# A nanobody against a cystatin domain

## The starting design and how it sits

The target is a cystatin domain-containing protein from Amniota, and the binder is a 119-residue nanobody.

Target: RLAGGEACSSPSPALQTRGTAGEAQRIEQKENKVYTVFTAVEYKTQVVAGTNYFIKVDVGQGEHLHLRVFQPLPHKNEAPSLTAYQTGKTANDPLNYF

Starting design: QVQLVESGGGLVQAGGSLRLSCAASGYTFGDFNFGWYRQAPGKERELVAGINDGGDSTYYADSVKGRFTISRDNAKNTVYLQMNSLKPEDTAVYYCAADNVRRIGVYYWGQGTQVTVSS

Structure prediction before any mutation:
């Protein structure tokens, strides 16, 4: 099941709450790119010892990224972190666990 | 505003079963992942079982695999932990926790329910 984040459903506010500049900046540095559009449009979650969030992000021009953000268990009181990402995706590429 | 109320705890003999319930109120239930945690005296709180908002991803600690089952009933806004083949080592306060998938890092906790397993 796809979690919310489509046009009829709100995009994941987690990226907006954390500020999209932080995740975008990390990826911009690694990819040597600038993203003027960075809009979360879909997400799914995977329960581990903590939570992996998989987030589809529209970066404009039909290009999308898939991000993996790990949230540690709440009693650890540790911040979420970007642990992986995939580039070269389109809107039609399904968001999968990775 | 979000409230989680655990129930179903109690005293049970070893080998017995209990079903814990976590009733959630004050928001749209489908936007949350849930977890059951437990804490025995003198021990750290540990995640026992978790279930994502879609119900398609579950997690179990090794110590409870095959004995405990987490499930959710969105019509009743309730998460369950079915605990079978209980052992004295399972004695702890059990807590329900909710994670808002739209706000990473925002968690809500219940007050806990005591489970005591006697020999």
């Amino acid at each position: 099941r796809l979690a919310g984040g489509e046009a009829c459903s709100s995009p994941s506010p987690a990226l907006q709450t954390r500020g999209t500049a932080g995740e975008a900046q990390r990826i911009e540095q690694k990819e040597n790119k600038v993203y003027t559009v960075f809009t979360a449009v879909e997400y799914k979650t995977q329960v581990v010892a903590g939570t992996n969030y998989f987030i589809k992000v529209d970066v404009g021009q039909g290009e999308h990224l898939h991000l993996r953000v790990f949230q540690p268990l709440p009693h650890k009181n540790e911040a979420p972190s970007l642990t992986a990402y995939q580039t070269g995706k389109t809107a039609n590429d399904p968001l999968n666990y990775f | 505003q979000v409230q989680l109320v655990e129930s179903g705890g109690g005293l049970v003999q070893a080998g017995g079963s209990l079903r814990l319930s976590c009733a959630a109120s004050g928001y749209t239930f489908g936007d949350f992942n849930f977890g059951w945690y437990r804490q025995a005296p003198g021990k750290e709180r540990e995640l026992v079982a978790g279930i994502n908002d879609g119900g398609d991803s579950t997690y179990y600690a090794d110590s409870v695999k095959g004995r405990f089952t987490i499930s959710r009933d969105n019509a009743k806004n309730t998460v369950y932990l079915q605990m079978n083949s209980l052992k004295p080592e399972d004695t702890a306060v059990y807590y329900c926790a909710a994670d808002n998938v739209r706000r990473i890092g925002v968690y809500y906790w219940g007050q806990g329910t005591q489970v005591t397993v006697s020999s």

All structures and binding effects here are computational predictions, with no experimental measurements behind them. Numbering runs sequentially along each chain, not by an antibody scheme.

The binder's CDR2 lies along a target strand: N52 and S57 hydrogen-bond to the backbone of target T45 and V47, and Y59 rests on target V47 and V48. In CDR3, D99 bonds to target Y53, while I104 sits against target Y53, Q71 and P80. Framework residues Y37, L47 and W109 cover target L73 and P74.

Each step changes the incumbent, the best design so far.

## CDR2 and CDR3 at the target's strands

Step 1 makes N33L and N52Y, and the variant is predicted to bind less avidly than the starting design. Both asparagines hydrogen-bond to target T45 beforehand, and the variant has no reliable placement. Larger, greasier side chains may suit this polar spot poorly.

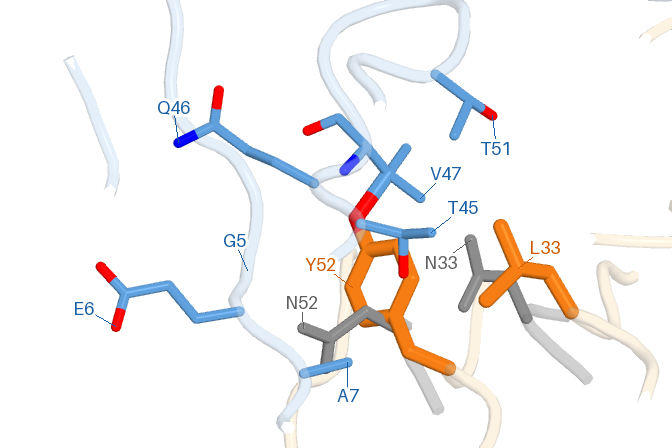
N52Y and N33L near target T45 and V47, with old side chains gray, new ones orange and target residues blue. The close-ups each come from a single predicted structure, whose polar contacts are dashed; the description keeps to bonds found in a majority of the models.

With N33S, R102W and Y107L in step 2, the modelled interaction loses strength. The original residues bond to target T45, pair backbones with target A14, and lie against target Q71 and P74, respectively. The new complex is too uncertain to show which change matters.

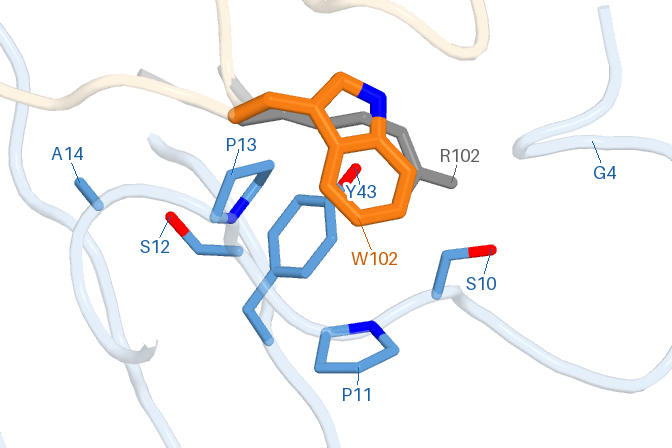
R102W near target S12, A14 and Y43.

Step 3 brings G50L and V106T, and this binder is expected to outbind the incumbent. G50 only grazes target V47, whereas leucine reaches both V47 and L73, plausibly filling a hydrophobic gap. Position 106 makes no lasting contact either way. Elsewhere, binder N52 and Y107 gain hydrogen bonds while N33 and D56 lose theirs. Both changes carry forward.

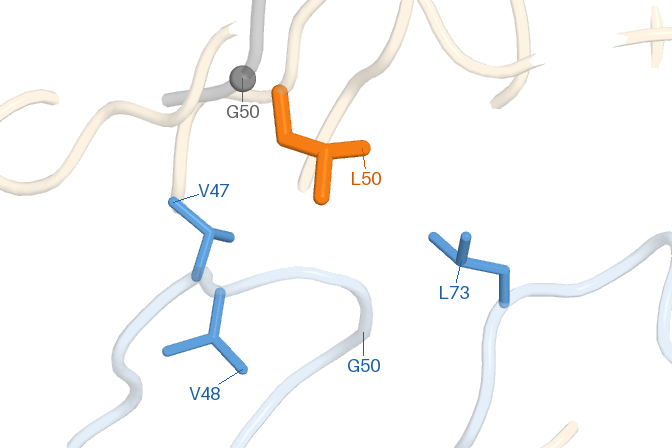
G50L near target V47 and L73.

Step 4 combines T28P, D99E and R102F, and the variant is likely to bind far more avidly. The longer E99 keeps the bond to target Y53, lies against its ring and adds a bond to target T51. F102 settles on target Y43, which arginine only brushed. Position 28 stays clear of the target, and L50 loses touch with target L73. Better reach and packing in CDR3 probably help, though no change is isolated. All three enter the incumbent.

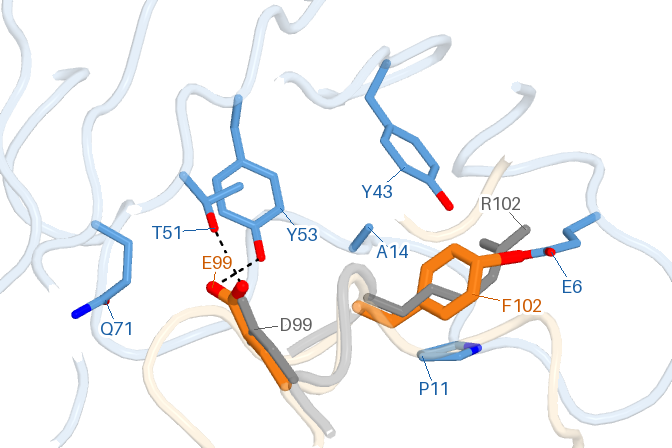
R102F and D99E near target Y43, T51 and Y53.

## Around target V47 and Y53

Step 5 tries D31L, L50F and Y59V, and the computed interaction weakens sharply. D31 has no regular target contact, but L50 touches target V47 and Y59 spans target V47 to A49. The variant's position is unresolved, so disruption of that hydrophobic patch is only a possible cause.

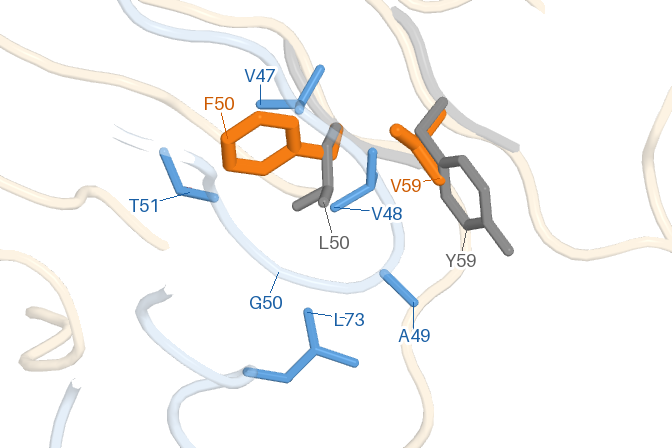
L50F and Y59V near target V47, V48 and L73, with the variant overlaid on the incumbent's pose.

The binder with S57R, I104V and G105Y, step 6, is predicted to underperform the incumbent. R57 leans on target Q46 and Y97 instead of bonding to the V47 backbone. V104 keeps target P80 but trades Y53 and Q71 for T17 and R18. Y105 meets target A79 and P80 without glycine's backbone bond to Q71. The new packing apparently fails to repay what is lost.

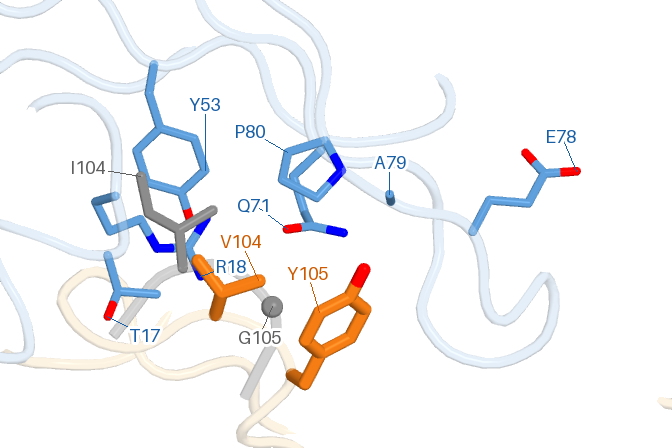
I104V and G105Y near target R18, Q71 and P80.

Step 7 makes E99Q, F102D and I104K, and the variant is expected to bind less avidly. Q99 keeps the bond to target T51 but loses Y53, and D102 leaves target Y43. K104 gives up isoleucine's packing and puts a positive charge near target R18. Lost nonpolar contact and charge repulsion may both contribute.

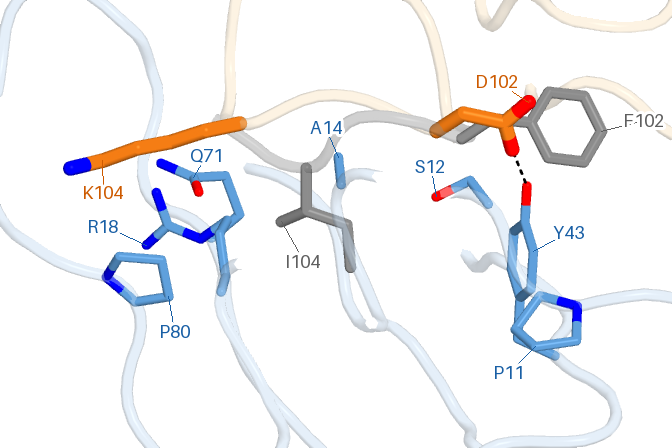
F102D and I104K near target R18, Y43 and P80.

With L50W, R103Y and I104L in step 8, the modelled interaction loses much of its strength. W50 extends from target V47 to L73 and P74, Y103 rests on target P11 and T17 where arginine hardly made contact, and L104 keeps isoleucine's partners. However, E99 loses its bond to target T51 and its packing against Y53. The added bulk may unsettle existing contacts.

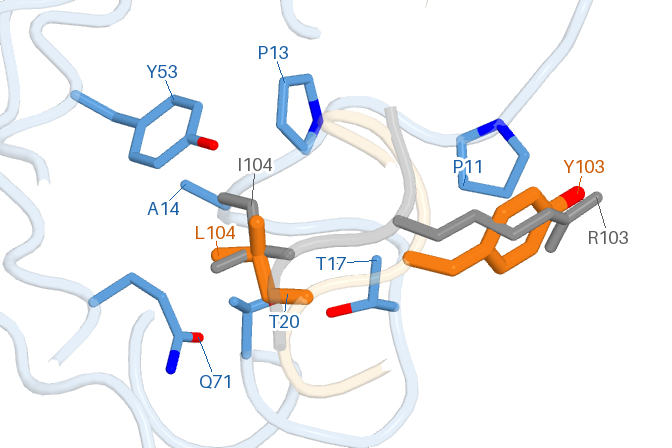
I104L and R103Y near target P11, T17 and Y53.

Step 9 introduces L50I, D53S and Y59F, and this binder is predicted to fall far short of the incumbent. I50 and F59 retain their predecessors' contacts around target V47. S53, however, gives up aspartate's salt bridge with target R1 and its hydrogen bond to target T45. That is the most visible loss, though not a proven cause.

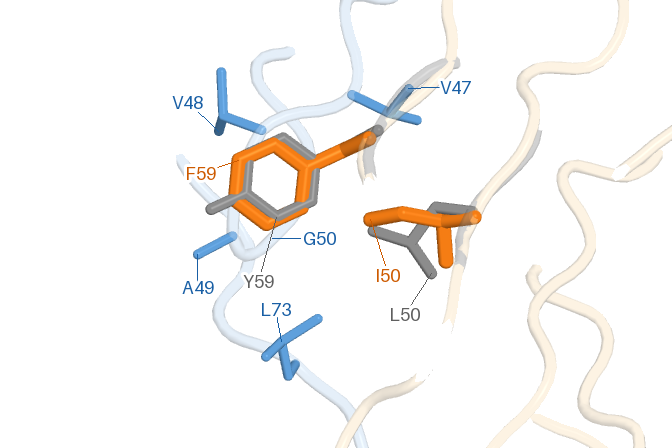
Y59F and L50I near target V47, V48 and A49.

Step 10 makes L50T, I51Q and G105S, and the variant is likely to bind far less avidly. T50 still touches target V47, position 51 still only skims it, and S105 keeps the backbone bond to target Q71 while adding another. These contacts do not explain the drop.

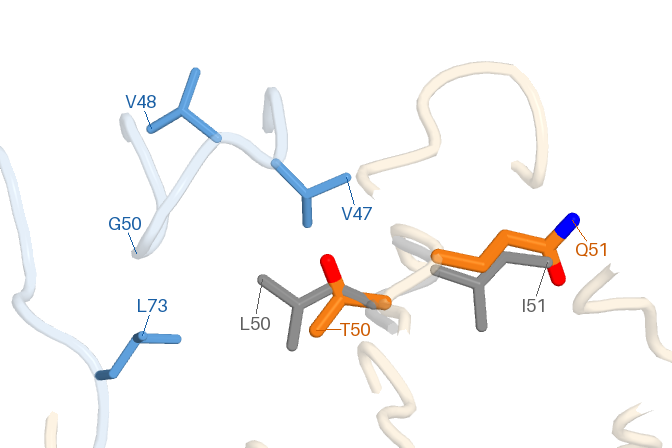
L50T and I51Q near target V47 and L73.

## Around target T45, Y43 and Q71

With G30Y and N52L in step 11, the computed interaction weakens greatly. In the incumbent, the G30 backbone bonds to target R1, and N52 bonds to both the backbone and side chain of target T45. No dependable binding arrangement emerges for the variant, possibly because leucine cannot supply asparagine's bonds.

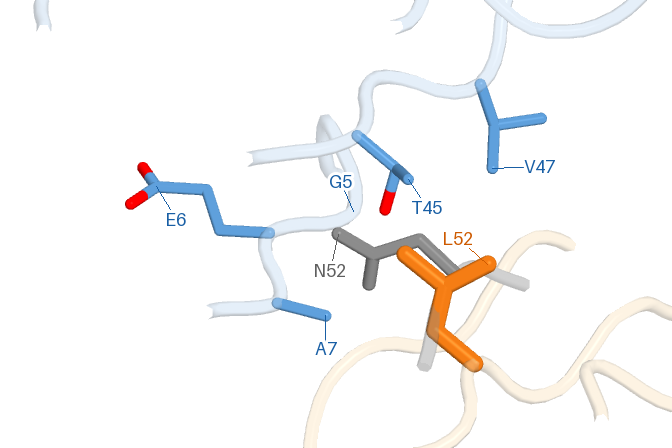
N52L near target T45 and V47.

The binder with F102N and I104L, step 12, is expected to underperform the incumbent. N102 pairs backbones with target A14 but abandons Y43. L104 keeps target Y53 and P80, exchanging Q71 for L15. As in step 7, a small polar residue at 102 leaves Y43, which may be part of the cost.

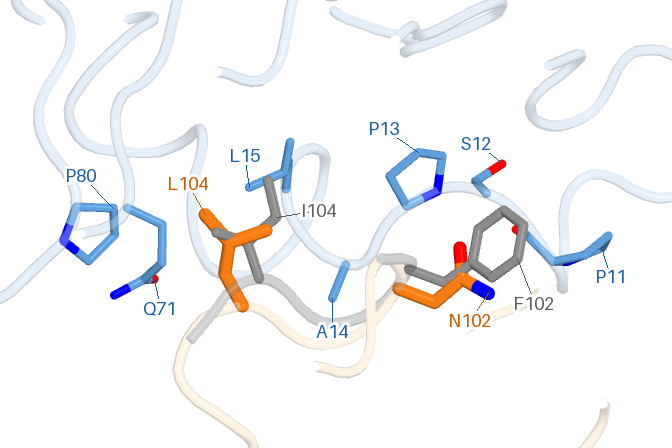
I104L and F102N near target A14, L15 and P80.

Step 13 combines F102W, I104T and G105N, and the variant is likely to bind about as well as the incumbent, which stays. W102 keeps target Y43 and adds A3 and G4. T104 retains only target P80, while N105 bonds to target Q71 in place of glycine's backbone. Binder N33 and N100 also gain hydrogen bonds, so gains and losses may cancel.

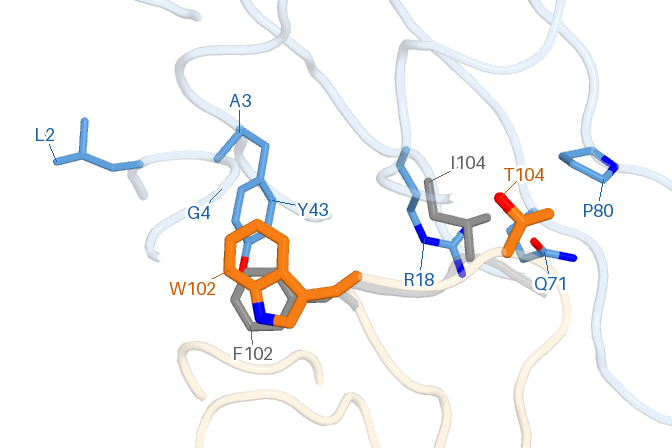
F102W and I104T near target G4, Y43 and P80.

Step 14 makes N52D and Y107M, and the modelled interaction loses a great deal of strength. Beforehand, N52 bonds to target T45, and Y107 lies on target Q71 and P74 while bonding to the P72 backbone. The variant cannot be placed with confidence. Aspartate lacks asparagine's hydrogen-bond donor and methionine lacks a flat ring, and either could matter.

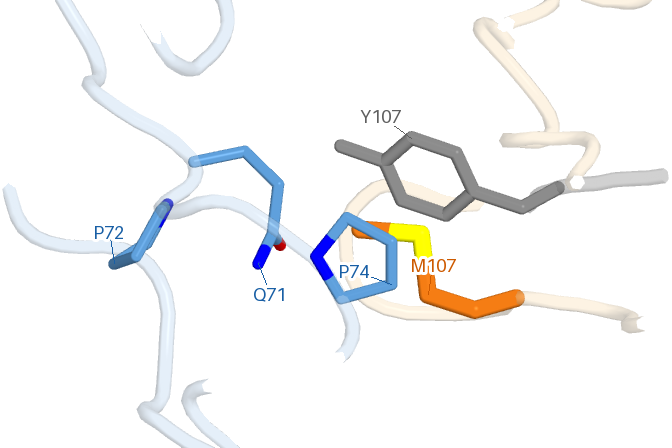
Y107M near target Q71, P72 and P74.

Step 15 brings D31N, F102L and Y107F, and this binder is predicted to outbind the incumbent. L102 stays against target Y43 and adds a backbone pairing with target L15. F107 keeps target Q71 and P74 without the bond to P72, suggesting that the ring matters more than its hydroxyl. Position 31 remains out of steady contact, while binder L50, E99 and V101 gain packing. All three changes carry forward.

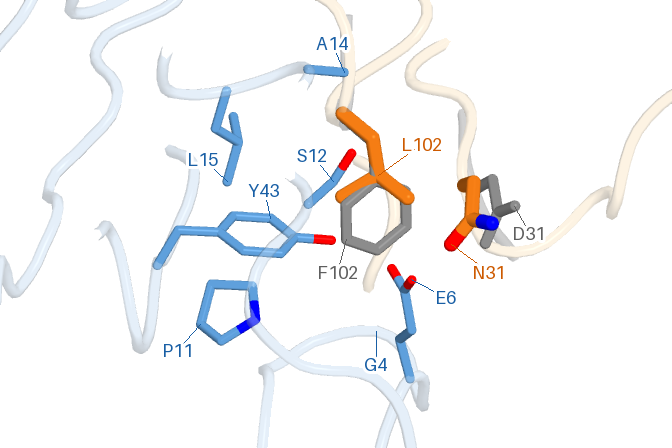
F102L and D31N, with target A14, L15 and Y43.

Step 16 tries N52T, D53Y and I104Y, and the variant is expected to bind far less avidly. T52 touches target V47 instead of bonding to T45. Binder Y53 rests on target Y43 and T45, where aspartate made hydrogen bonds, and S57 loses its bond to the target V47 backbone. Y104 bonds to target E23 and reaches I55 and V69, but leaves L15 and Q71. Losing CDR2's hydrogen bonds probably outweighs these additions.

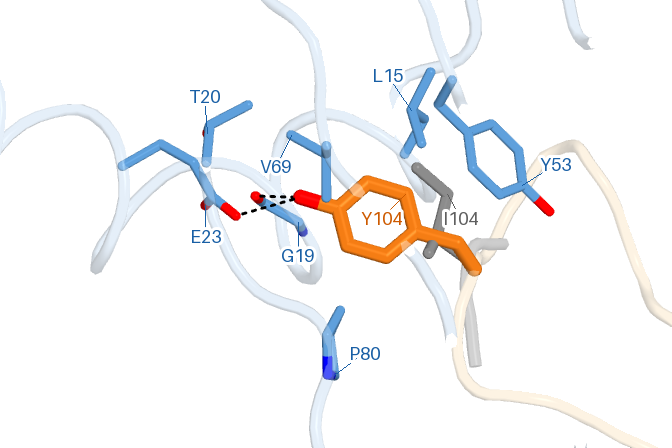
I104Y near target E23, Y53 and P80.

## The resulting design

The best design comes from step 15 and carries T28P, D31N, G50L, D99E, R102L, V106T and Y107F. Its interface is modelled with confidence, and it is predicted to bind far better than the start.

Final design: QVQLVESGGGLVQAGGSLRLSCAASGYPFGNFNFGWYRQAPGKERELVALINDGGDSTYYADSVKGRFTISRDNAKNTVYLQMNSLKPEDTAVYYCAAENVLRIGTFYWGQGTQVTVSS

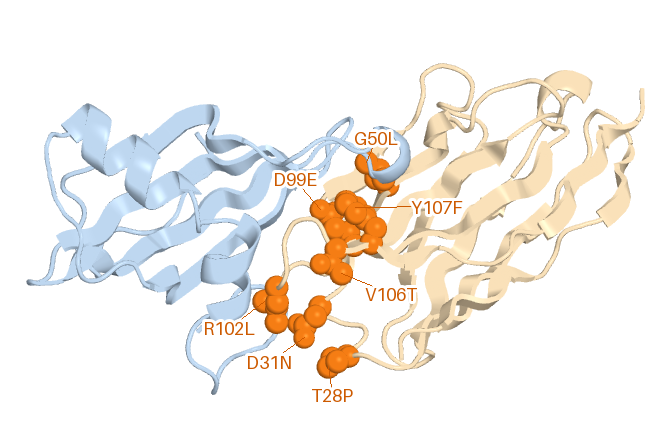
The whole final complex, with the target pale blue, the binder pale orange and side chains that differ from the start as orange spheres.

## What this target wants

The predictions favor a polar CDR2 edge beside hydrophobic packing, although every step changes several residues, so individual preferences are inferences. Binder N52, D53 and S57 supply hydrogen bonds along target Y43 to V47, and every variant replacing one of them fares worse. Leucine at 50 and an aromatic ring at 59 cover target V47, while the framework covers target L73 to H75.

In CDR3, the models favor glutamate at 99 to reach target T51 and Y53, a hydrophobic residue at 102 against target Y43, and an aromatic ring at 107 against target Q71 and P74. Isoleucine suits 104, though threonine is tolerated alongside W102 and N105.

The predictions argue against small polar residues at 102, lysine at 104 near target R18, and replacing L50 with larger or beta-branched side chains. They also discourage trading the hydrogen bonds at target T45 for extra bulk.